# Mutating a minibinder against a GyrI-like protein

The target is a GyrI-like domain-containing protein from a Thermoplasmatota archaeon.

Target sequence: MTKIKDMDSKTFISLEYRGPIEDLPYKDYIKKLKKWAKKKKAKPYGKPFFFYYHPYEERDEDKFRIDVAKPIKNFRKGGDGYKIKFLPKMTYAAKNFKGTPSDHQEAFEEIYEWIEEEGYRPYGNRMEVIKRKPKMKKGELRIKSQLRIPVQKKV

Starting binder: MEEEIERKLQELNKKLKEEVDKLAATSTSGDPDIIEVSQKDFEKFMEKVAELIKEFQKFAPGAEFSQEGDKITLIKPPENN

The two are predicted to dock like this:
């Protein structure tokens, strides 16, 4: 069930991934983020975020742009391939998700339709908050997460 | 219009760099690549950065920012119908 929620401003340490989410080396990316955080005495917390910078309908894998990120409590200056992402306080539409990457398009489409019906407009890039480590089962990546789309209410 | 957005982006980059430099000046670390500050100072920094981003979003709706070293990158959301 899609809901409207608010999120306070957040800062993230992030790494860019280019490609389909099915091939994303999740353990390696989380390990890299944690290692960099330890080296720089950053304090990451909470669940990892995926940020999607391509349209949800995009099918050309060469155009996929995804950041894998973790929120941080302390500022650290980015470098060595690690970016610091800033998000201001925002309102977003949220929907819990359990499925495979092939289910993402329909799930996001449902949220965008709901946003329009409820009198909102999209106001930023799609996010996915990972609730547990994705698992490979019989060659399929299984994801449990919350999908988020930043929104602004229409006046 | 594009030149106005680029000028505003340059102003934003300057202001963000100033806020990073102010925060770094309070750092308790001797390493210039590590900014170690109190949680209170970090939260104040985050509030100031959030204000700057919101002001810029008036000119570029939904825009997001990331930073690596001295480089600040504007990330526009894909257009959604």
């Amino acid at each position: 069930m899609t809901k409207i929620k608010d999120m306070d401003s957040k800062t993230f340490i992030s790494l860019e991934y280019r490609g389909p989410i099915e091939d994303l080396p999740y353990k390696d990316y989380i390990k890299k983020l944690k290692k960099w955080a330890k080296k720089k005495k950053a304090k990451p917390y909470g669940k990892p975020f995926f940020f999607y910078y391509h349209p949800y309908e995009e099918r050309d894998e060469d155009k996929f742009r995804i950041d894998v990120a973790k929120p941080i409590k302390n500022f650290r200056k980015g470098g060595d391939g690690y970016k610091i992402k800033f998000l201001p306080k925002m309102t977003y539409a949220a929907k819990n998700f359990k499925g495979t990457p092939s289910d993402h398009q329909e799930a996001f489409e449902e949220i965008y339709e709901w946003i329009e019906e409820e009198g909102y407009r999209p106001y930023g890039n799609r996010m996915e908050v990972i609730k547990r480590k994705p698992k490979m089962k019989k060659g399929e990546l299984r994801i449990k997460s919350q999908l988020r789309i930043p929104v602004q209410k229409k006046v | 219009m594009e030149e106005e957005i680029e000028r505003k982006l340059q102003e934003l980059n300057k202001k963000l760099k100033e806020e990073v430099d102010k925060l770094a000046a309070t750092s308790t670390s001797g390493d210039p690549d590590i900014i170690e500050v109190s949680q209170k100072d970090f939260e104040k920094f985050m509030e100031k950065v959030a204000e700057l981003i919101k002001e810029f979003q008036k000119f570029a709706p939904g825009a997001e920012f990331s930073q690596e070293g001295d480089k600040i990158t504007l990330i526009k959301p894909p257009e959604n119908n």

All structures and binding outcomes here are computed predictions, not laboratory measurements.

## V49K and S66V

Q: Binder Val49 touches target Phe86, and binder Ser66 lies against target Lys83 and Lys85. What do V49K and S66V do?

A: Predicted binding is reduced, so the starting design remains the baseline. The model cannot place this mutant reliably. Burying a charge against Phe86 may be costly, though either mutation could contribute.

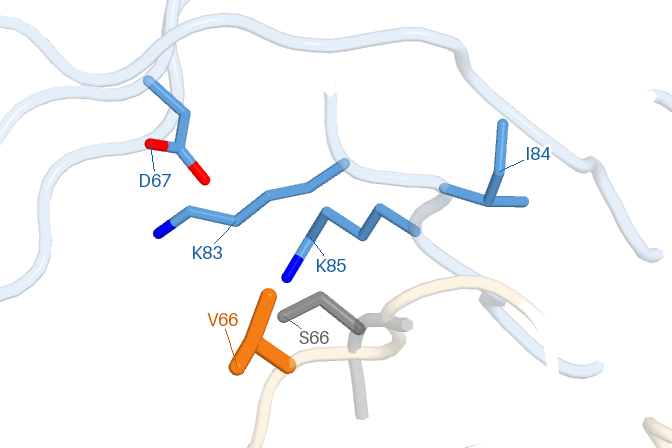
S66V on the baseline pose near target Asp67, Lys83, Ile84 and Lys85, with the old side chain gray, the new orange and target residues blue. Throughout, dashed lines are the polar contacts of just the one model drawn; only those that persist from model to model count as bonds in the text.

## A24E and I35P

Q: Ala24, in the binder's first helix, makes no lasting contact, while its loop residue Ile35 meets target Phe75 and Arg76. How do A24E and I35P fare?

A: Computed binding rises sharply, making this the baseline. The binder shifts, both new residues touch target Phe75 and Lys77, and Glu24 forms a salt bridge with Lys77. Proline keeps the backbone hydrogen bond to Arg76 and may stiffen the loop, but the credit cannot be divided.

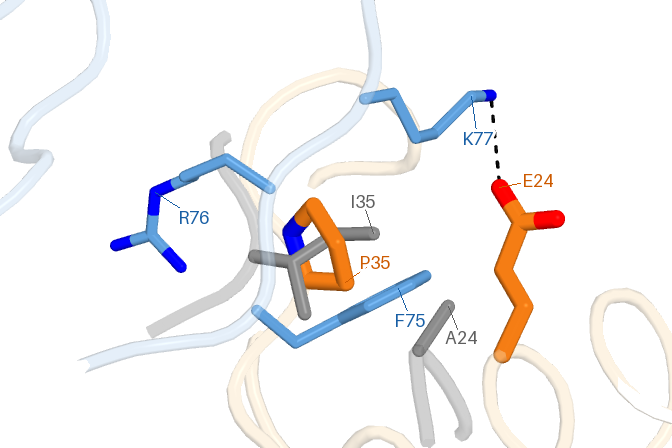
I35P and A24E beside target Phe75, Arg76 and Lys77.

## M46G and E68F

Q: Binder Met46 touches target Ser9, Phe86 and Leu87, and binder Glu68 pairs with target Arg65. What follows from M46G and E68F?

A: They are predicted to be very harmful. Gly46 only grazes target Pro88, while Phe68 meets target Phe51 and Lys85 through Leu87. That packing apparently cannot offset a lost salt bridge and a glycine that may loosen the second helix.

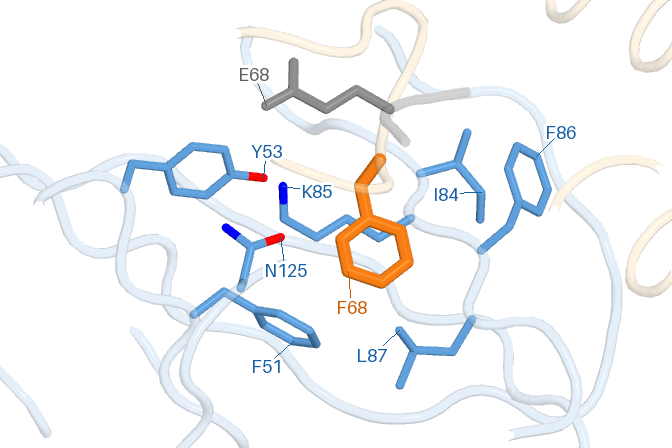
E68F among target Phe51, Tyr53, Ile84 to Leu87 and Asn125.

## L23H and F42W

Q: Binder Leu23 and Phe42 both touch target Phe75, with Phe42 also reaching Thr11 and Asn74. What about L23H with F42W?

A: The mutant is far less likely to bind, by the model. It docks differently, with His23 off the target and Trp42 hydrogen bonding to the target's Lys73 backbone. Polar histidine may suit Phe75 poorly.

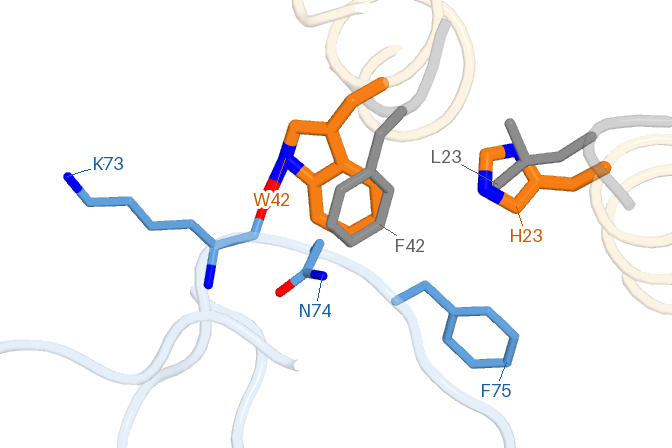
F42W and L23H near target Lys73, Asn74 and Phe75, with the old binder overlaid on the new pose.

## E24N and I75V

Q: Binder Glu24 contacts target Phe75 and Lys77, and binder Ile75 contacts target Tyr53 and Asn125. Do E24N and I75V matter?

A: Predicted binding is essentially unchanged, and the baseline stays. Asn24 loses the salt bridge and Val75 keeps only Tyr53. The binder shifts and gains contacts elsewhere, which may compensate.

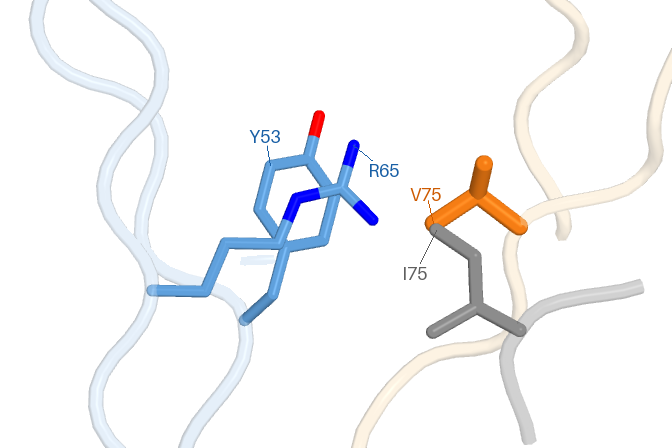
I75V near target Tyr53 and Arg65, with the old binder overlaid on the new pose.

## F42W

Q: Binder Phe42 rests against target Thr11, Asn74 and Phe75. What does F42W do alone?

A: It is predicted to be neutral and is not kept. Tryptophan preserves those contacts and hydrogen bonds to the target's Lys73 backbone. A larger ring seems to fit, which implicates L23H in the earlier loss.

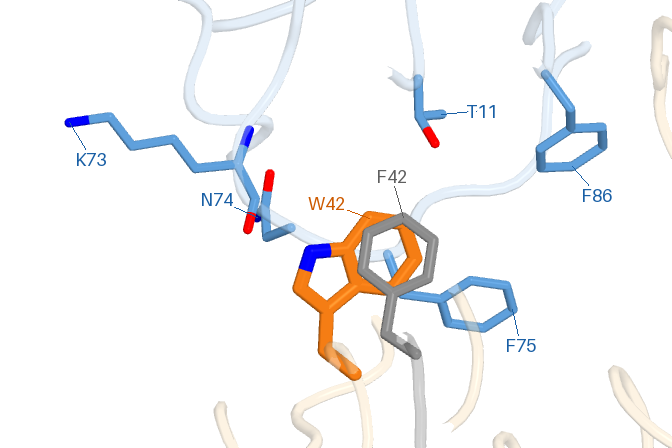
F42W among target Thr11, Lys73 to Phe75 and Phe86.

## P35I and F42M

Q: Binder Pro35 touches target Phe75 through Lys77, and binder Phe42 shares Phe75. How do P35I and F42M compare?

A: Computed binding falls steeply. Both new residues touch only Phe75, and target Arg76 loses its hydrogen bond and its salt bridge with binder Glu36. A looser loop, the missing ring or both may be responsible.

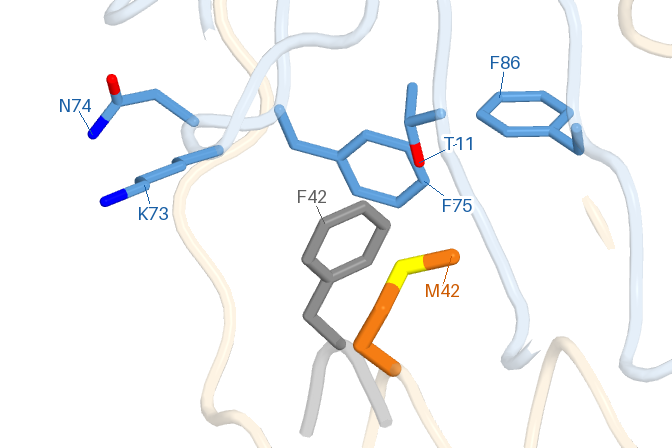
F42M near target Thr11, Lys73 to Phe75 and Phe86.

## F42W and S66H

Q: Binder Phe42 meets target Thr11, Asn74 and Phe75, while Ser66, on the binder's first strand, now touches target Tyr53. What comes of F42W with S66H?

A: The pair is predicted to be deleterious. Trp42 makes the contacts it made alone, and His66 hydrogen bonds to target Lys85. Since F42W alone is neutral, histidine is the likelier cause, perhaps through its bulk.

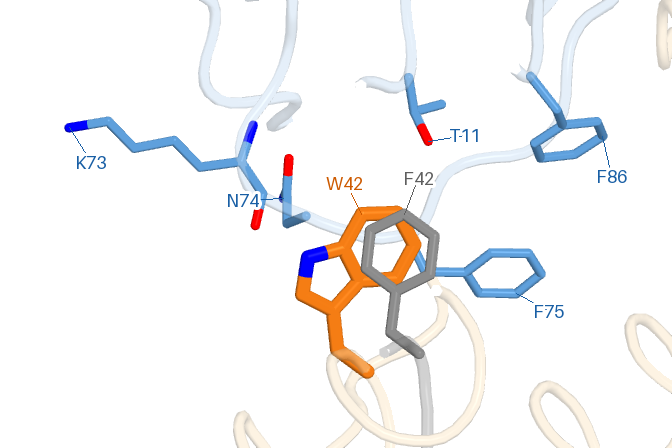
F42W beside target Thr11, Lys73 to Phe75 and Phe86.

## F42L and F45I

Q: In the binder's second helix, Phe42 touches target Phe75 and its neighbors, and Phe45 touches target Phe86. What happens with F42L and F45I?

A: Predicted binding is greatly reduced. The binder docks another way, and neither new residue holds onto the target. Smaller aliphatic side chains probably cannot replace the broad ring surfaces.

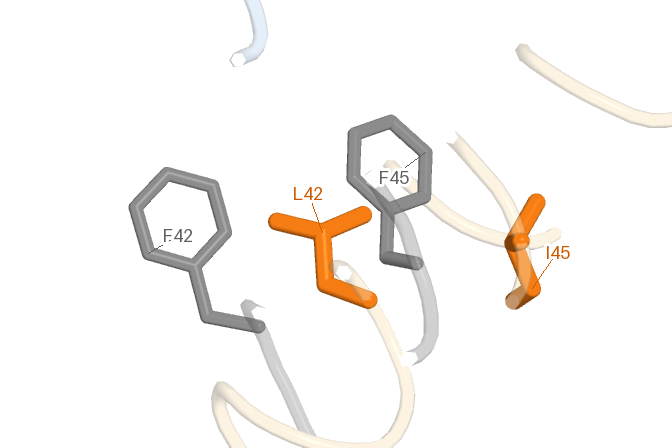
F42L and F45I, with the old binder overlaid on the new pose and no target residue close enough to draw.

## E24V and Q57I

Q: Binder Glu24 meets target Phe75 and Lys77, and binder Gln57 meets target Tyr123. What is the effect of E24V and Q57I?

A: They are predicted to be harmless but no help, so the baseline stands. Both keep their neighbors, though the salt bridge disappears again, suggesting it is dispensable.

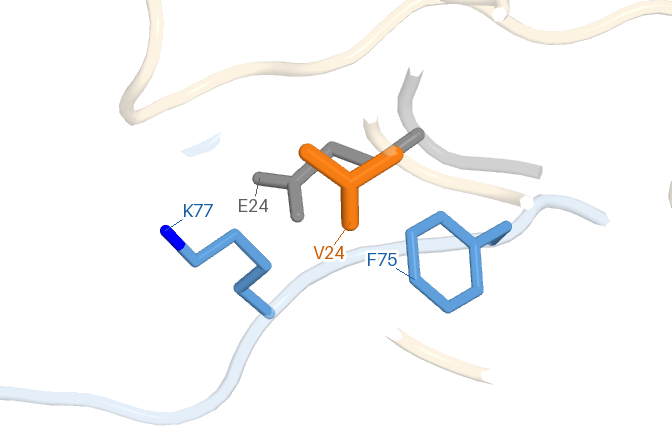
E24V beside target Phe75 and Lys77.

## S66V

Q: Binder Ser66 touches target Tyr53. What does S66V do alone?

A: Predicted binding is improved, and this mutant becomes the baseline. The binder shifts, setting Val66 against target Lys83, Ile84 and Lys85. Valine favors strands and may steady the pairing with this target strand. V49K now looks like the first mutant's problem, although the backgrounds differ.

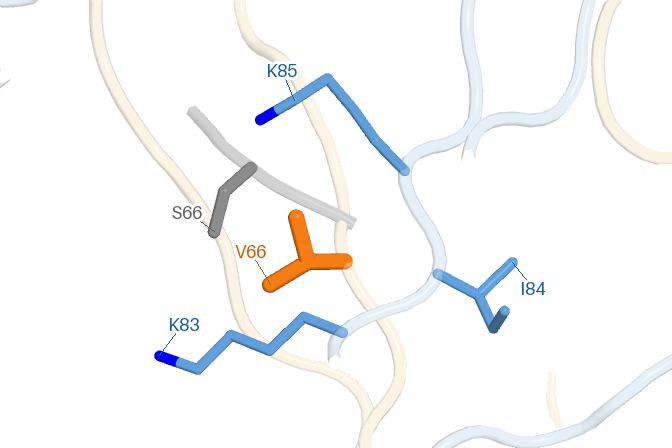
S66V beside target Lys83, Ile84 and Lys85, with the old binder overlaid on the new pose.

## F45I and E64R

Q: Binder Phe45 touches target Phe75 and Phe86, while binder Glu64 pairs with target Lys85 and hydrogen bonds to Tyr53 and Asn125. What do F45I and E64R bring?

A: Computed binding drops dramatically, and the model finds no dependable placement. Arginine may repel Lys85, but F45I also appears in an earlier large loss, so neither can be singled out.

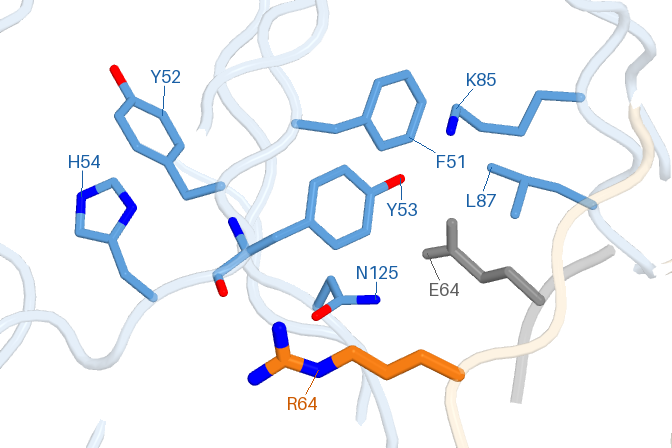
E64R on the baseline pose near target Phe51 to His54, Lys85, Leu87 and Asn125.

## A50N

Q: Binder Ala50 sits against target Pro88. Does A50N change anything?

A: It is predicted to be neutral and is not adopted. Asn50 keeps Pro88 and hydrogen bonds to the target's Lys89 backbone, a bond that may only replace one with water.

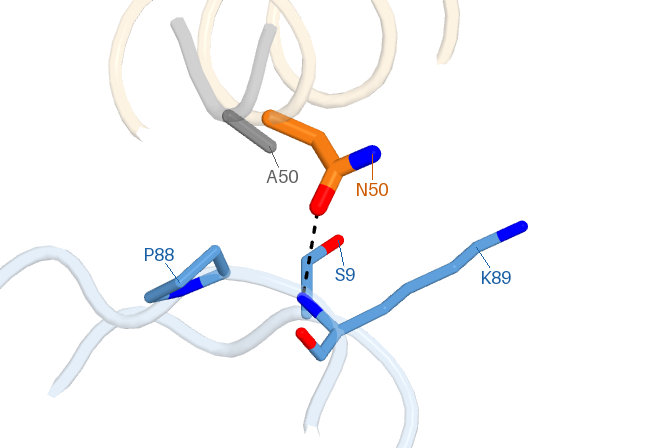
A50N near target Ser9, Pro88 and Lys89.

## G69A and N81D

Q: Binder Gly69 brushes target Lys77 through Gly79, and the binder's terminal Asn81 skims target His54, Pro55 and others nearby. How do G69A and N81D fare?

A: Binding becomes much less likely, by the model. Asp81 has no lasting partner, and Ala69 moves to target Ile84 and Phe86, forming a backbone hydrogen bond with Ile84. The turn may need glycine's flexibility, though that is not tested alone.

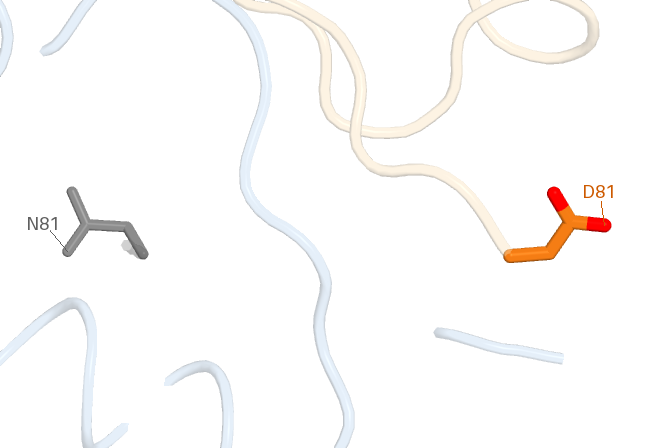
N81D, with the old binder overlaid on the new pose and no target residue close enough to draw.

## A50I and Q67E

Q: Binder Ala50 touches target Pro88, and binder Gln67 touches target Lys77 and Phe86 while pairing backbones with Ile84. What about A50I with Q67E?

A: Together they are predicted to be strongly deleterious. Both keep their contacts, and Glu67 adds a hydrogen bond to the target's Gly78 backbone, so their own contacts do not explain it. Crowding at Pro88 or a charge beside Phe86 may be at fault.

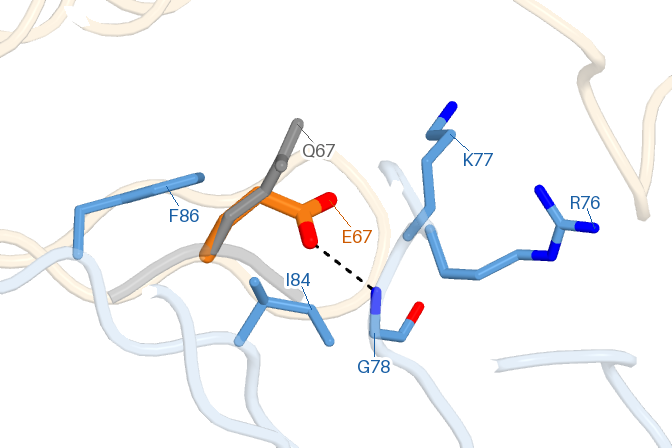
Q67E among target Arg76 to Gly78, Ile84 and Phe86.

## N13K and D41E

Q: The binder's helical residues Asn13 and Asp41 make no lasting target contact. What do N13K and D41E do?

A: They are predicted to be beneficial and join the baseline. Neither new residue engages the target, so contacts offer no explanation. Lysine and glutamate favor helices more than the residues they replace, and may stabilize the fold.

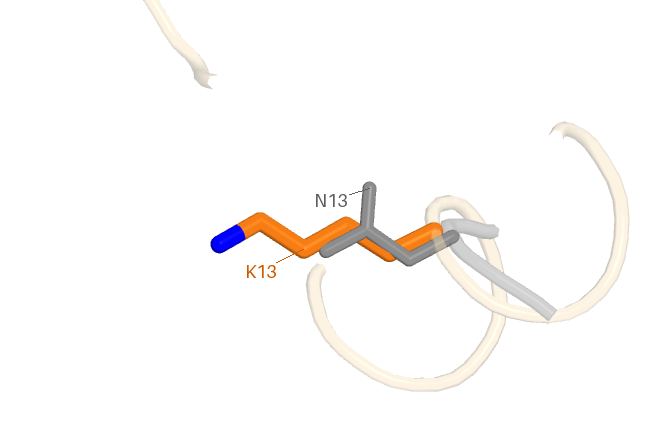
N13K, with no target residue close enough to draw.

## E79K

Q: Glu79, in the binder's tail, grazes target Pro55. What does E79K do?

A: Computed binding holds level, and the baseline stays. Lys79 has no stable partner, so charge here probably matters little.

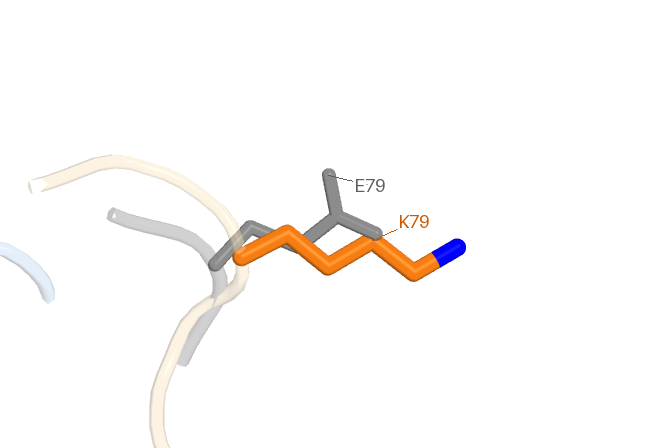
E79K, with no target residue close enough to draw.

## What this target wants

The best design carries N13K, A24E, I35P, D41E and S66V. Its interface is confidently modelled, and its predicted binding far exceeds the starting design's.

Final binder: MEEEIERKLQELKKKLKEEVDKLEATSTSGDPDIPEVSQKEFEKFMEKVAELIKEFQKFAPGAEFVQEGDKITLIKPPENN

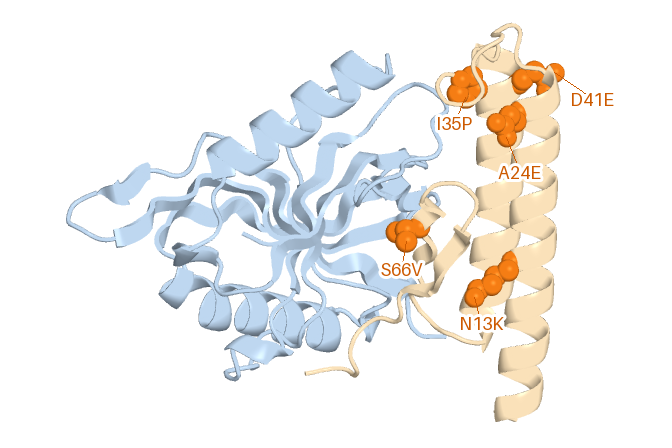
The final complex, with the target pale blue, the binder pale orange and the mutated side chains as orange spheres.

The predictions favor a nonpolar cradle for target Phe75, built from binder Val20, Leu23, Pro35, Val37, Phe42 and Phe45. Binder position 42 accepts either phenylalanine or tryptophan, and binder Phe45 and Val49 cover target Phe86.

They also favor a binder strand paired with target Ile84 through Phe86, with acidic Glu64 facing target Lys85, compact valine at 66, uncharged Gln67 and Gly69 in the turn. Binder positions 24, 57, 75 and 79 appear tolerant, and helix-friendly residues away from the interface may help.

Changes to avoid, by these predictions, include polar or charged residues at binder positions 23 and 49, losing the rings at 42 and 45, glycine at 46, a positive charge at 64 and bulky rings at 66 or 68. These warnings come from paired mutations, so individual blame remains an inference.